# An antibody Fv against a bacterial HMA domain

The binder covers one helix of a bacterial HMA domain-containing protein, the cysteine-bearing loop leading into it, and parts of the neighbouring loops and strands.

Target: MKTLDLKIEGMSCGHCVMAVKKELSKLTGVTVESVEVGKARVQIDDAAVSPERLKKAIEEAGYRVVAYS

Starting design: VH: QVQLVQSGAEVKKPGSSVKVSCKASGGTIYNFYVSWVRQAPGQGLEWMGGIMPKKGRTNYAQKFQGRVTITADESTSTAYMELSSLRSEDTAVYYCAREGNYSGDEDLSEDDFEDIWGQGTTVTVSS VL: QSALTQPASVSASPGQSITISCTGTSSDVDVLDYVSWYQQHPGKAPKLLIFDVSKRPSGVSHRFSGSKSGNTASLTISGLQAEDEADYYCASMTLDLDEVFGTGTKVTVL

Folding the sequences together gives this model.
């Protein structure tokens, strides 16, 4: 499992935080550690999920990933 | 200065419907989450649902599912809440509230966030 | 949908500090992930004091602070003033994006 920190644009409210958490929680191989306005921390199984899949899930919630670390 | 101005008080009979409007003046609701919250006399706050017009997302509290409809009109910057099959226990003050919205990729600060509430609309349901 | 539990009332003298608790049930997982606090004076709309557990909007006095530990969120009002006499509500959000308000606390300044 690898820890990944995401910086996310367009998040501004509690409903935004929970919408991102909901979409990330749907992904197999992803454990959501925290979601806050503007950022998320996840643990991923590198064999099961790619950073591109994370980016797509957040785009489904209506936001944009601008950095990984 | 952004204000939310709600429609006036209403007196309704049981079984009817009410539609409350919430118009933003000096600003917009398009890219903001707008919640509807009610408060019966002497009681606490009760969330009914909300809408994010830009994302097309609408949420309803389970208690009101099937009786409440929340919509928005982008051209007039107005949100609406309609409650059907009214009962005496629906007598309350109904508020709309626009949640704060931060732009950009900076961390939130106390200076960047402010909610805005309408003045409330009293709905009285009596036979 | 569960309400968040708050004490019904809290009172203190001017200049003192008070803390209002807001407790979710453990069966409602993630109820306290995003916590807000609202102040409501009689006859007026609520006003946001704290969002995202501990953050203060501009224009809100630094006398108001928020925190969370376990399944309990707390609002602290330091340097209590007469104008702080009001009702206070916590709120949180479920993963189904339902918002839940606390039962409310009446603060009386003695």
């Amino acid at each position: 499992m690898k820890t990944l920190d995401l910086k996310i644009e367009g998040m501004s409210c509690g409903h935004c935080v929970m919408a991102v958490k909901k979409e990330l929680s749907k992904l197999t191989g992803v454990t959501v550690e925290s979601v806050e306005v503007g950022k998320a921390r996840v643990q991923i199984d590198d064999a099961a999920v790619s950073p591109e899949r994370l980016k797509k899930a957040i785009e489904e919630a209506g936001y944009r990933v601008v950095a990984y670390s | 200065q952004v204000q939310l101005v709600q429609s006036g008080a209403e007196v309704k009979k049981p079984g009817s419907s009410v539609k409350v409007s919430c118009k933003a003046s000096g600003g917009t609701i398009y890219n903001f989450y707008v919640s509807w919250v009610r408060q019966a006399p002497g009681q606490g706050l009760e969330w009914m649902g909300g809408i994010m017009p830009k994302k097309g997302r609408t949420n309803y509290a389970q208690k009101f599912q099937g009786r409440v409809t929340i919509t928005a009109d982008e051209s007039t910057s107005t949100a609406y809440m309609e409650l059907s099959s009214l009962r005496s226990e629906d007598t309350a003050v109904y508020y709309c509230a626009r949640e704060g919205n931060y732009s950009g990729d900076e961390d939130l600060s106390e200076d960047d966030f402010e909610d805005i509430w309408g003045q409330g609309t009293t709905v009285t349901v009596s036979s | 949908q569960s309400a968040l539990t708050q004490p019904a009332s809290v009172s203190a003298s001017p200049g003192q500090s008070i803390t209002i608790s807001c407790t979710g049930t453990s069966s409602d997982v993630d109820v306290l992930d995003y916590v807000s606090w609202y102040q409501q004076h009689p006859g007026k709309a609520p006003k946001l004091l704290i969002f995202d557990v501990s953050k203060r909007p501009s224009g809100v006095s630094h006398r108001f602070s928020g925190s969370k530990s376990g399944n309990t969120a707390s609002l602290t009002i330091s340097g209590l003033q007469a104008e702080d006499e009001a009702d206070y509500y916590c709120a949180s959000m479920t993963l189904d994006l339902d918002e839940v308000f606390g039962t409310g606390t009446k603060v009386t300044v003695l």

Binder residues carry H: (heavy chain) or L: (light chain); target residues have no prefix. Numbering is sequential along each chain and follows no antibody scheme. All structures and outcomes are computed, and none has been tested experimentally.

Each variant is built on and compared with the incumbent, the best design so far.

## 1. H:Y102M/L:Y34N

H:Y102 in CDR-H3 rests on S12, while L:Y34 in CDR-L1 covers C13, G14 and V17. Does H:Y102M/L:Y34N disrupt association with the target?

Prediction: No, association is essentially unaffected, and the incumbent stays. The methionine touches V37 and forms a backbone hydrogen bond with S12, while the asparagine only grazes M18. Heavy-chain gains may offset the lost light-chain packing.

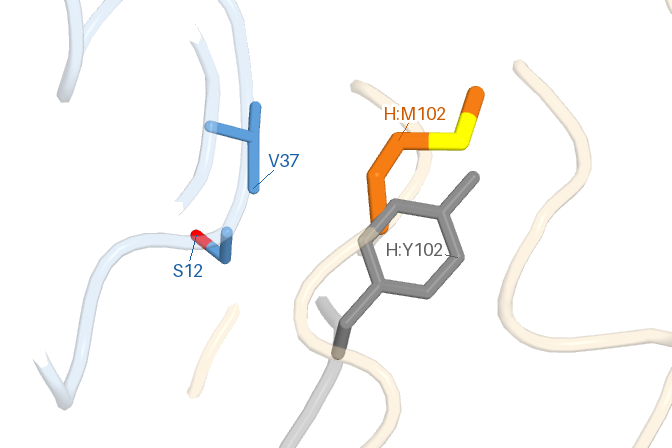
H:Y102M beside S12 and V37, with the old side chain gray, the new one orange and target residues blue. Here and below, any dashes link polar atoms that lie close in one sampled model; the text counts only contacts that most of the models share.

## 2. H:G104P

H:G104 in CDR-H3 brushes E9. Does H:G104P reduce binding?

Prediction: No, binding holds, though the replacement is not kept. Proline skims V37, and the loop apparently tolerates its stiffer backbone.

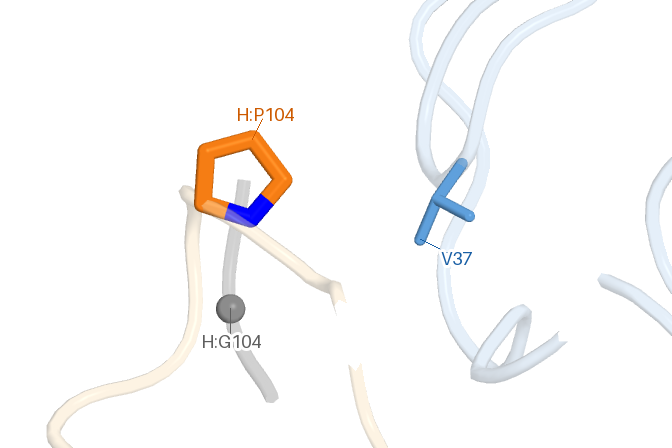
H:G104P near V37, with the old binder laid onto the new pose.

## 3. H:S35N

H:S35 in CDR-H1 scarcely reaches H15. Would you expect H:S35N to destabilise the complex?

Prediction: No, stability likely stays about the same, and the incumbent remains. Asparagine is just as marginal against H15, which probably explains the tie.

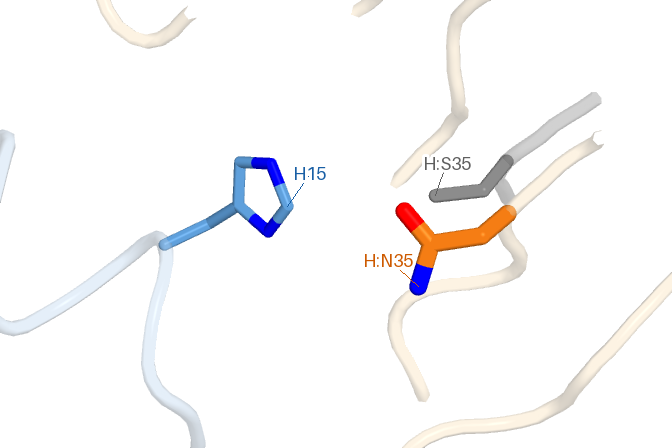
H:S35N beside H15.

## 4. L:L95Y

L:L95 in CDR-L3 lies against M18 and K21. For binding, is L:L95Y an improvement or a regression?

Prediction: Neither; it performs on par and is set aside. Tyrosine keeps only the M18 contact, suggesting that a larger ring adds nothing useful here.

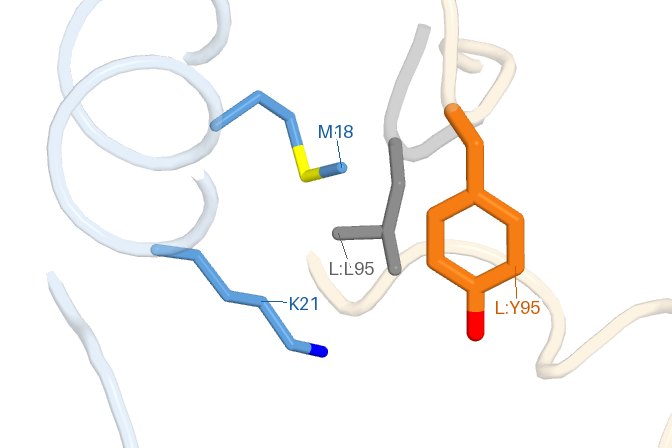
L:L95Y beside M18 and K21.

## 5. H:Y33H/H:D107Q

H:Y33 in CDR-H1 sits against C13 and H15, hydrogen-bonding to the latter; H:D107 in CDR-H3 has no lasting contact. Does H:Y33H/H:D107Q disrupt association?

Prediction: No, association is much the same, and neither replacement is kept. Histidine, another polar ring, reproduces the tyrosine's contacts. The glutamine hydrogen-bonds to the M11 backbone without evident benefit.

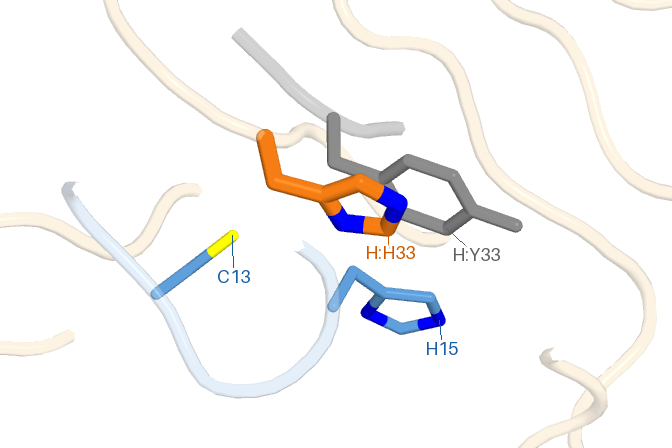
H:Y33H beside C13 and H15.

## 6. L:M93I

L:M93 in CDR-L3 meets the helix at G14, H15 and M18. Does L:M93I reduce binding?

Prediction: No, it greatly increases it, and this variant becomes the incumbent. Isoleucine touches the same residues, while H:N101 gains a backbone hydrogen bond with S12 and H:S103 bonds to the backbones of I8 and G10. The branched, less flexible side chain may seat the helix better, helping CDR-H3 engage.

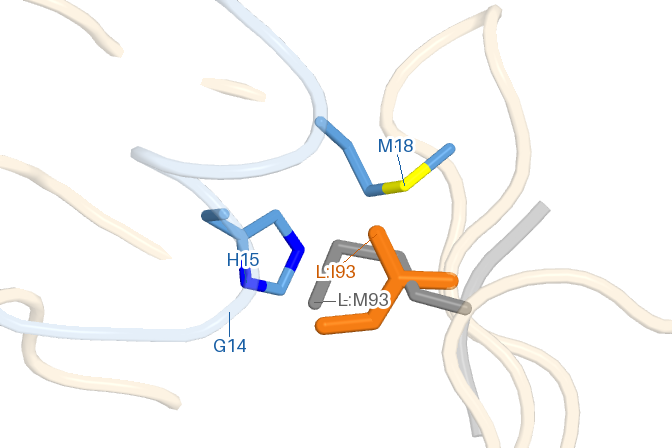
L:M93I against G14, H15 and M18.

## 7. H:N31T/H:Y102Q

The backbone of H:N31 in CDR-H1 hydrogen-bonds to S12, and H:Y102 now rests on G10. Would you expect H:N31T/H:Y102Q to destabilise the complex?

Prediction: No, the complex is likely stabilised, and both replacements join the incumbent. Threonine only grazes S12, and glutamine has no persistent contact. H:S103 loses its hydrogen bonds, but H:Y33 bonds to H15, and H:E110 touches V37 and bonds to its backbone. This rearrangement may underlie the gain; neither replacement can be credited alone.

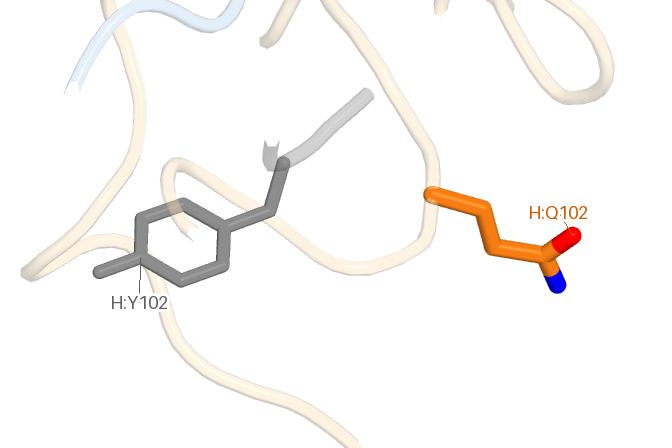
H:Y102Q, with the old binder laid onto the new pose and no target residue close enough to draw.

## 8. H:I29L/H:T58I

Neither H:I29 in CDR-H1 nor H:T58 in CDR-H2 consistently touches the target. Does H:I29L/H:T58I improve binding or set it back?

Prediction: Neither; it matches the incumbent, which stays. Both new side chains remain off the interface, probably explaining their lack of effect.

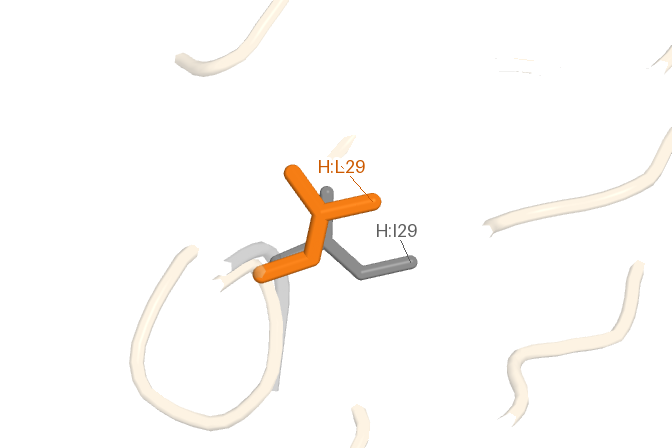
H:I29L, with no target residue near enough to show.

## 9. H:Y33A/H:T58I

H:Y33 touches C13 and H15 and hydrogen-bonds to H15, whereas H:T58 has no regular partner. Does H:Y33A/H:T58I disrupt association?

Prediction: No, association is about unchanged, and the pair is not adopted. Alanine retains only C13, while the L:L97 backbone picks up a hydrogen bond to H15, possibly compensating.

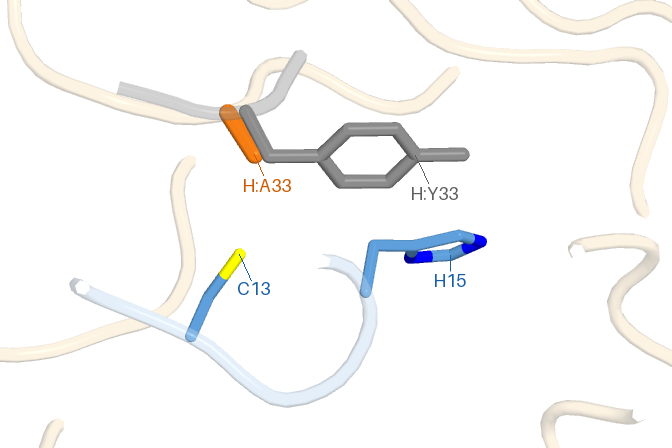
H:Y33A beside C13 and H15.

## 10. H:Y33L

H:Y33 offers C13 and H15 a ring capable of hydrogen bonding. Does the purely hydrophobic replacement H:Y33L reduce binding?

Prediction: No, binding holds, and the incumbent stands. Leucine touches both residues without bonding to H15, suggesting that this hydrogen bond is dispensable.

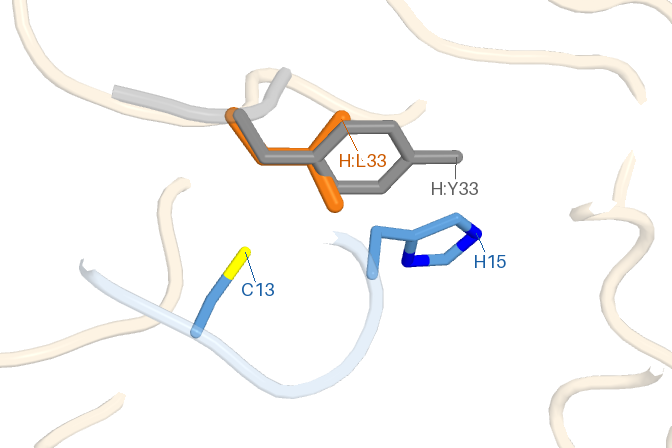
H:Y33L beside C13 and H15.

## 11. H:I29L

H:I29 makes no sustained target contact. Would you expect H:I29L alone to destabilise the complex?

Prediction: No, stability is likely similar, and isoleucine stays. Leucine makes no contact either, so this conservative exchange appears to leave the interface undisturbed.

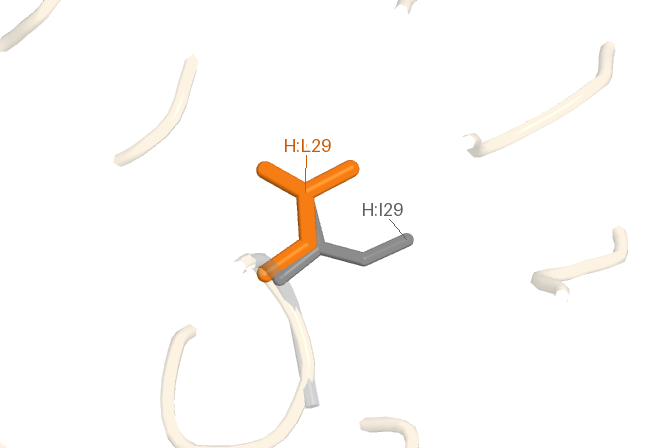
H:I29L, with no target residue within drawing range.

## 12. H:R57W/L:I93W

H:R57 in CDR-H2 hydrogen-bonds to Y63 and the A61 backbone; L:I93 sits on G14, H15 and M18. For binding, is H:R57W/L:I93W an improvement or a regression?

Prediction: A large regression, so it is discarded. H:W57 lies against H15 and Y63 without arginine's hydrogen bonds, L:W93 keeps the helix contacts, and H:E110 loses its bond to V37. Lost polar anchoring, crowding at the helix, or both could be responsible.

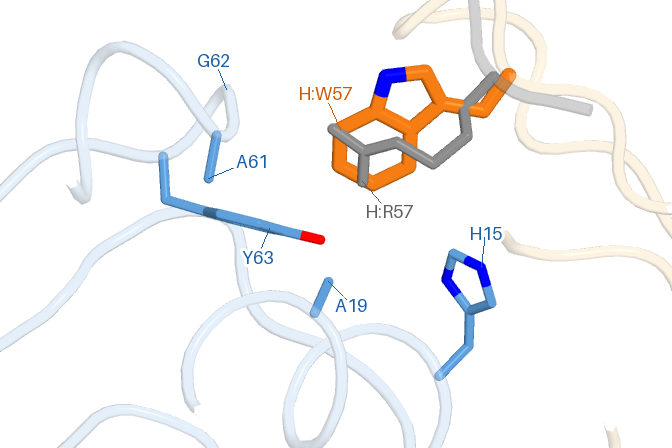
H:R57W among H15, A19, A61, G62 and Y63.

## 13. H:Y33H

H:Y33 still contacts C13 and hydrogen-bonds to H15. Does H:Y33H by itself disrupt association?

Prediction: No, association is effectively unaffected, and tyrosine stays. Histidine preserves both packing and hydrogen bond, further evidence of a permissive position.

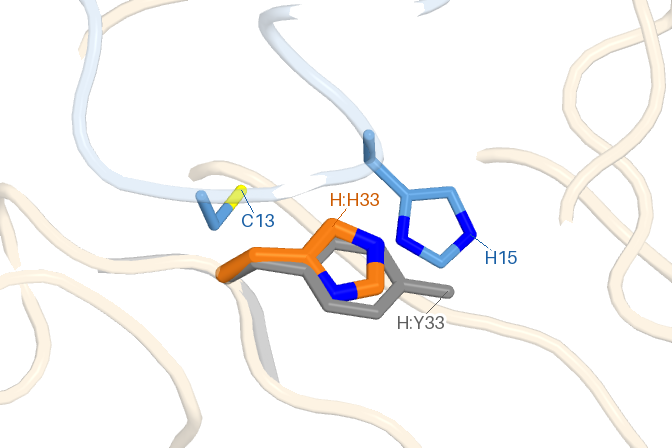
H:Y33H next to C13 and H15.

## 14. H:N101W/L:K55N

H:N101 in CDR-H3 pairs backbone to backbone with S12, and L:K55 in CDR-L2 forms a salt bridge with E36. Does H:N101W/L:K55N reduce binding?

Prediction: Yes, it reduces it, and the variant is dropped. Tryptophan keeps the backbone bond and presses on S12 and V37, but H:E110 leaves V37 and the neutral L:N55 loses E36. Either the missing salt bridge or competition for V37 might explain the decline.

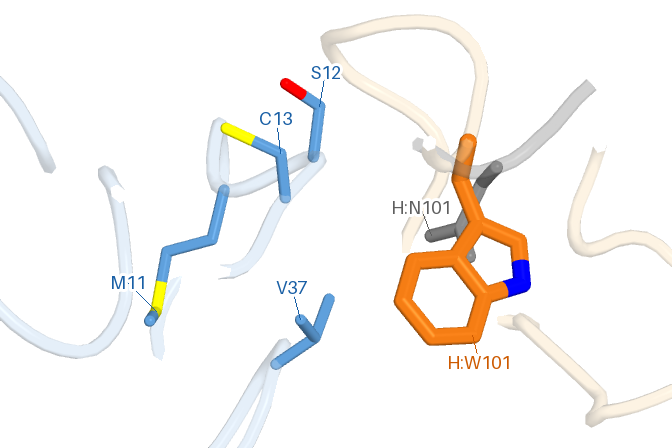
H:N101W among M11, S12, C13 and V37.

## 15. L:Y34R

L:Y34 now covers G14, V17 and M18. Would you expect L:Y34R to destabilise the complex?

Prediction: Yes, the complex is likely much less stable, so the incumbent remains. Arginine keeps V17 and M18 and hydrogen-bonds to the V35 backbone, but leaves G14, while H:E110 releases V37. Since asparagine was tolerated in variant 1, albeit in a different context, a long, charged side chain on this nonpolar patch may matter more than the missing ring.

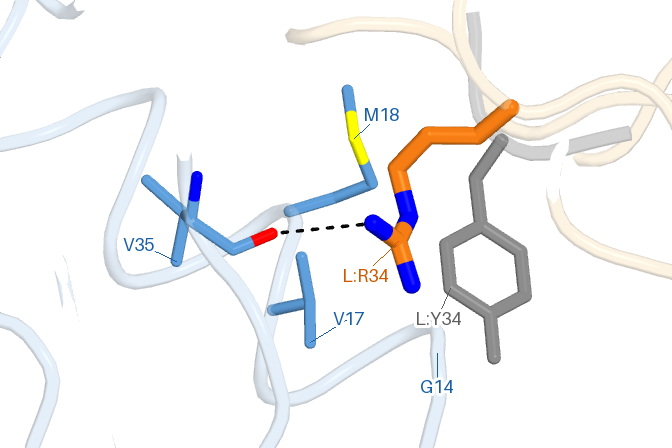
L:Y34R among G14, V17, M18 and V35.

## 16. L:L97M

L:L97 in CDR-L3 nestles against M18 and A19. For binding, is L:L97M an improvement or a regression?

Prediction: A regression, and leucine is retained. Methionine keeps both contacts and also reaches H15, which loses its packing with L:E99 and its hydrogen bond with H:Y33. The longer side chain may intrude on the arrangement around H15.

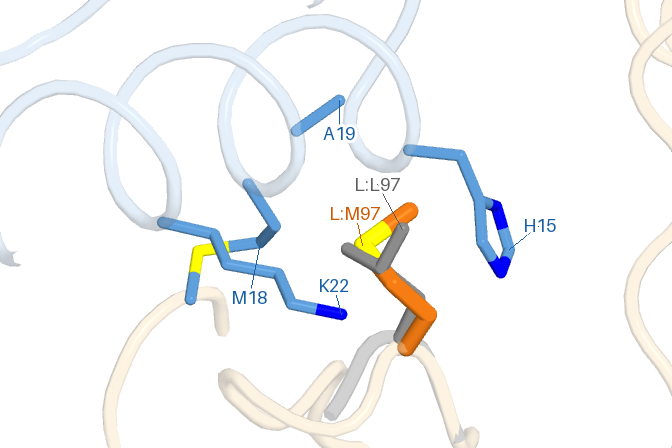
L:L97M among H15, M18, A19 and K22.

## 17. H:G100L/L:D52W

H:G100 in CDR-H3 lightly touches S12 and C13, and L:D52 in CDR-L2 brushes E36. Does H:G100L/L:D52W disrupt association?

Prediction: Yes, association is severely disrupted, and neither replacement is kept. Leucine adds no contact, while tryptophan lies against V17, E36 and V37. The binder shifts, and H:N101 loses its backbone bond with S12 as H:Q102 gains one. Added bulk at either site may force a poorer fit.

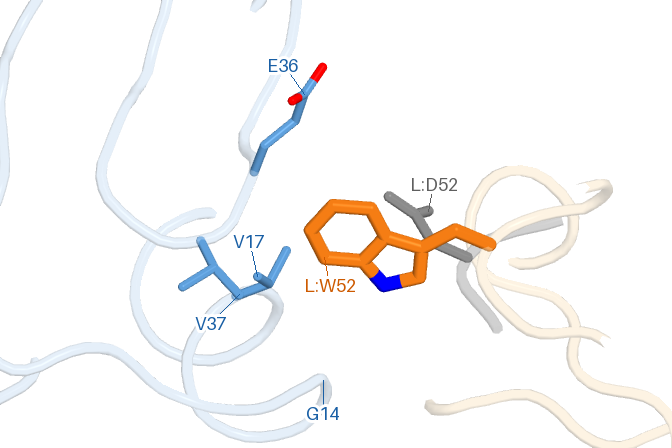
L:D52W among G14, V17, E36 and V37.

## 18. L:I93T/L:E99L

In CDR-L3, L:I93 contacts G14, H15 and M18, and L:E99 leans on H15. Does L:I93T/L:E99L reduce binding?

Prediction: Yes, it reduces it sharply, and the incumbent stands. Threonine holds only M18, and leucine makes no lasting contact. Thinner packing around G14 and H15 is a plausible cause, though the two replacements cannot be separated.

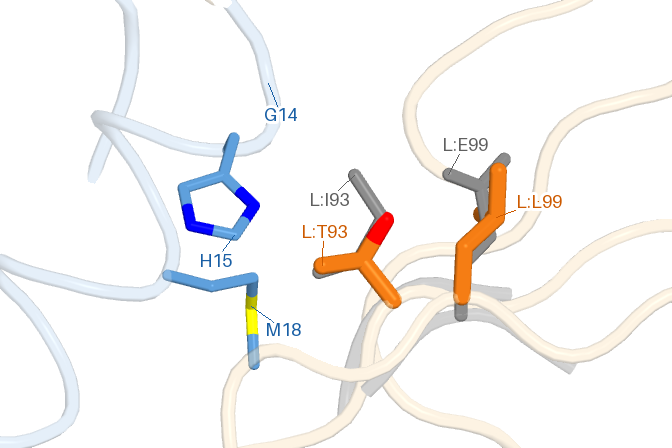
L:I93T/L:E99L beside G14, H15 and M18.

## What this target wants from a binder

The best design carries L:M93I and H:N31T/H:Y102Q. It is predicted to bind far better than the start, with moderate confidence in the modelled interface.

Final design: VH: QVQLVQSGAEVKKPGSSVKVSCKASGGTIYTFYVSWVRQAPGQGLEWMGGIMPKKGRTNYAQKFQGRVTITADESTSTAYMELSSLRSEDTAVYYCAREGNQSGDEDLSEDDFEDIWGQGTTVTVSS VL: QSALTQPASVSASPGQSITISCTGTSSDVDVLDYVSWYQQHPGKAPKLLIFDVSKRPSGVSHRFSGSKSGNTASLTISGLQAEDEADYYCASITLDLDEVFGTGTKVTVL

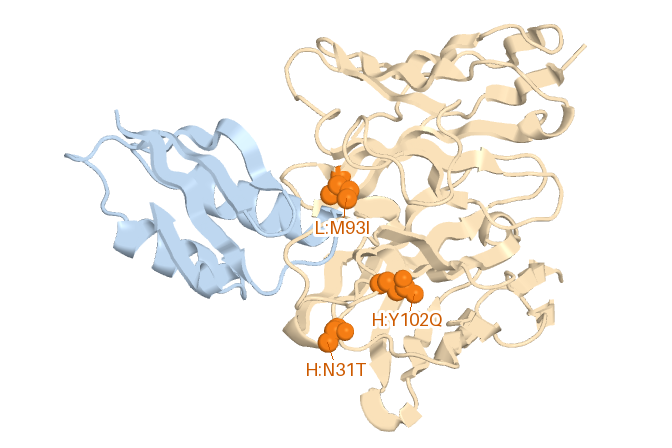
The final complex, with the target pale blue, the binder pale orange and side chains that differ from the start as orange spheres.

The predictions favor a close hydrophobic fit over the helix from G14 to A19. The clearest preference is isoleucine at L:93, supported by leucine at L:97 and tyrosine at L:34. L:95 accepts leucine or tyrosine, and H:33 tolerates tyrosine, histidine, leucine or alanine.

Around this core, the favored design has polar anchors: the H:N101 backbone at S12, H:R57 at A61 and Y63, H:E110 at V37, and L:K55 opposite E36, although no variant isolates their contributions.

The predictions argue against arginine at L:34 and methionine at L:97. On the weaker evidence of paired replacements, they also discourage tryptophan or threonine at L:93, giving up L:K55 or L:E99, and added bulk at H:57, H:100, H:101 or L:52.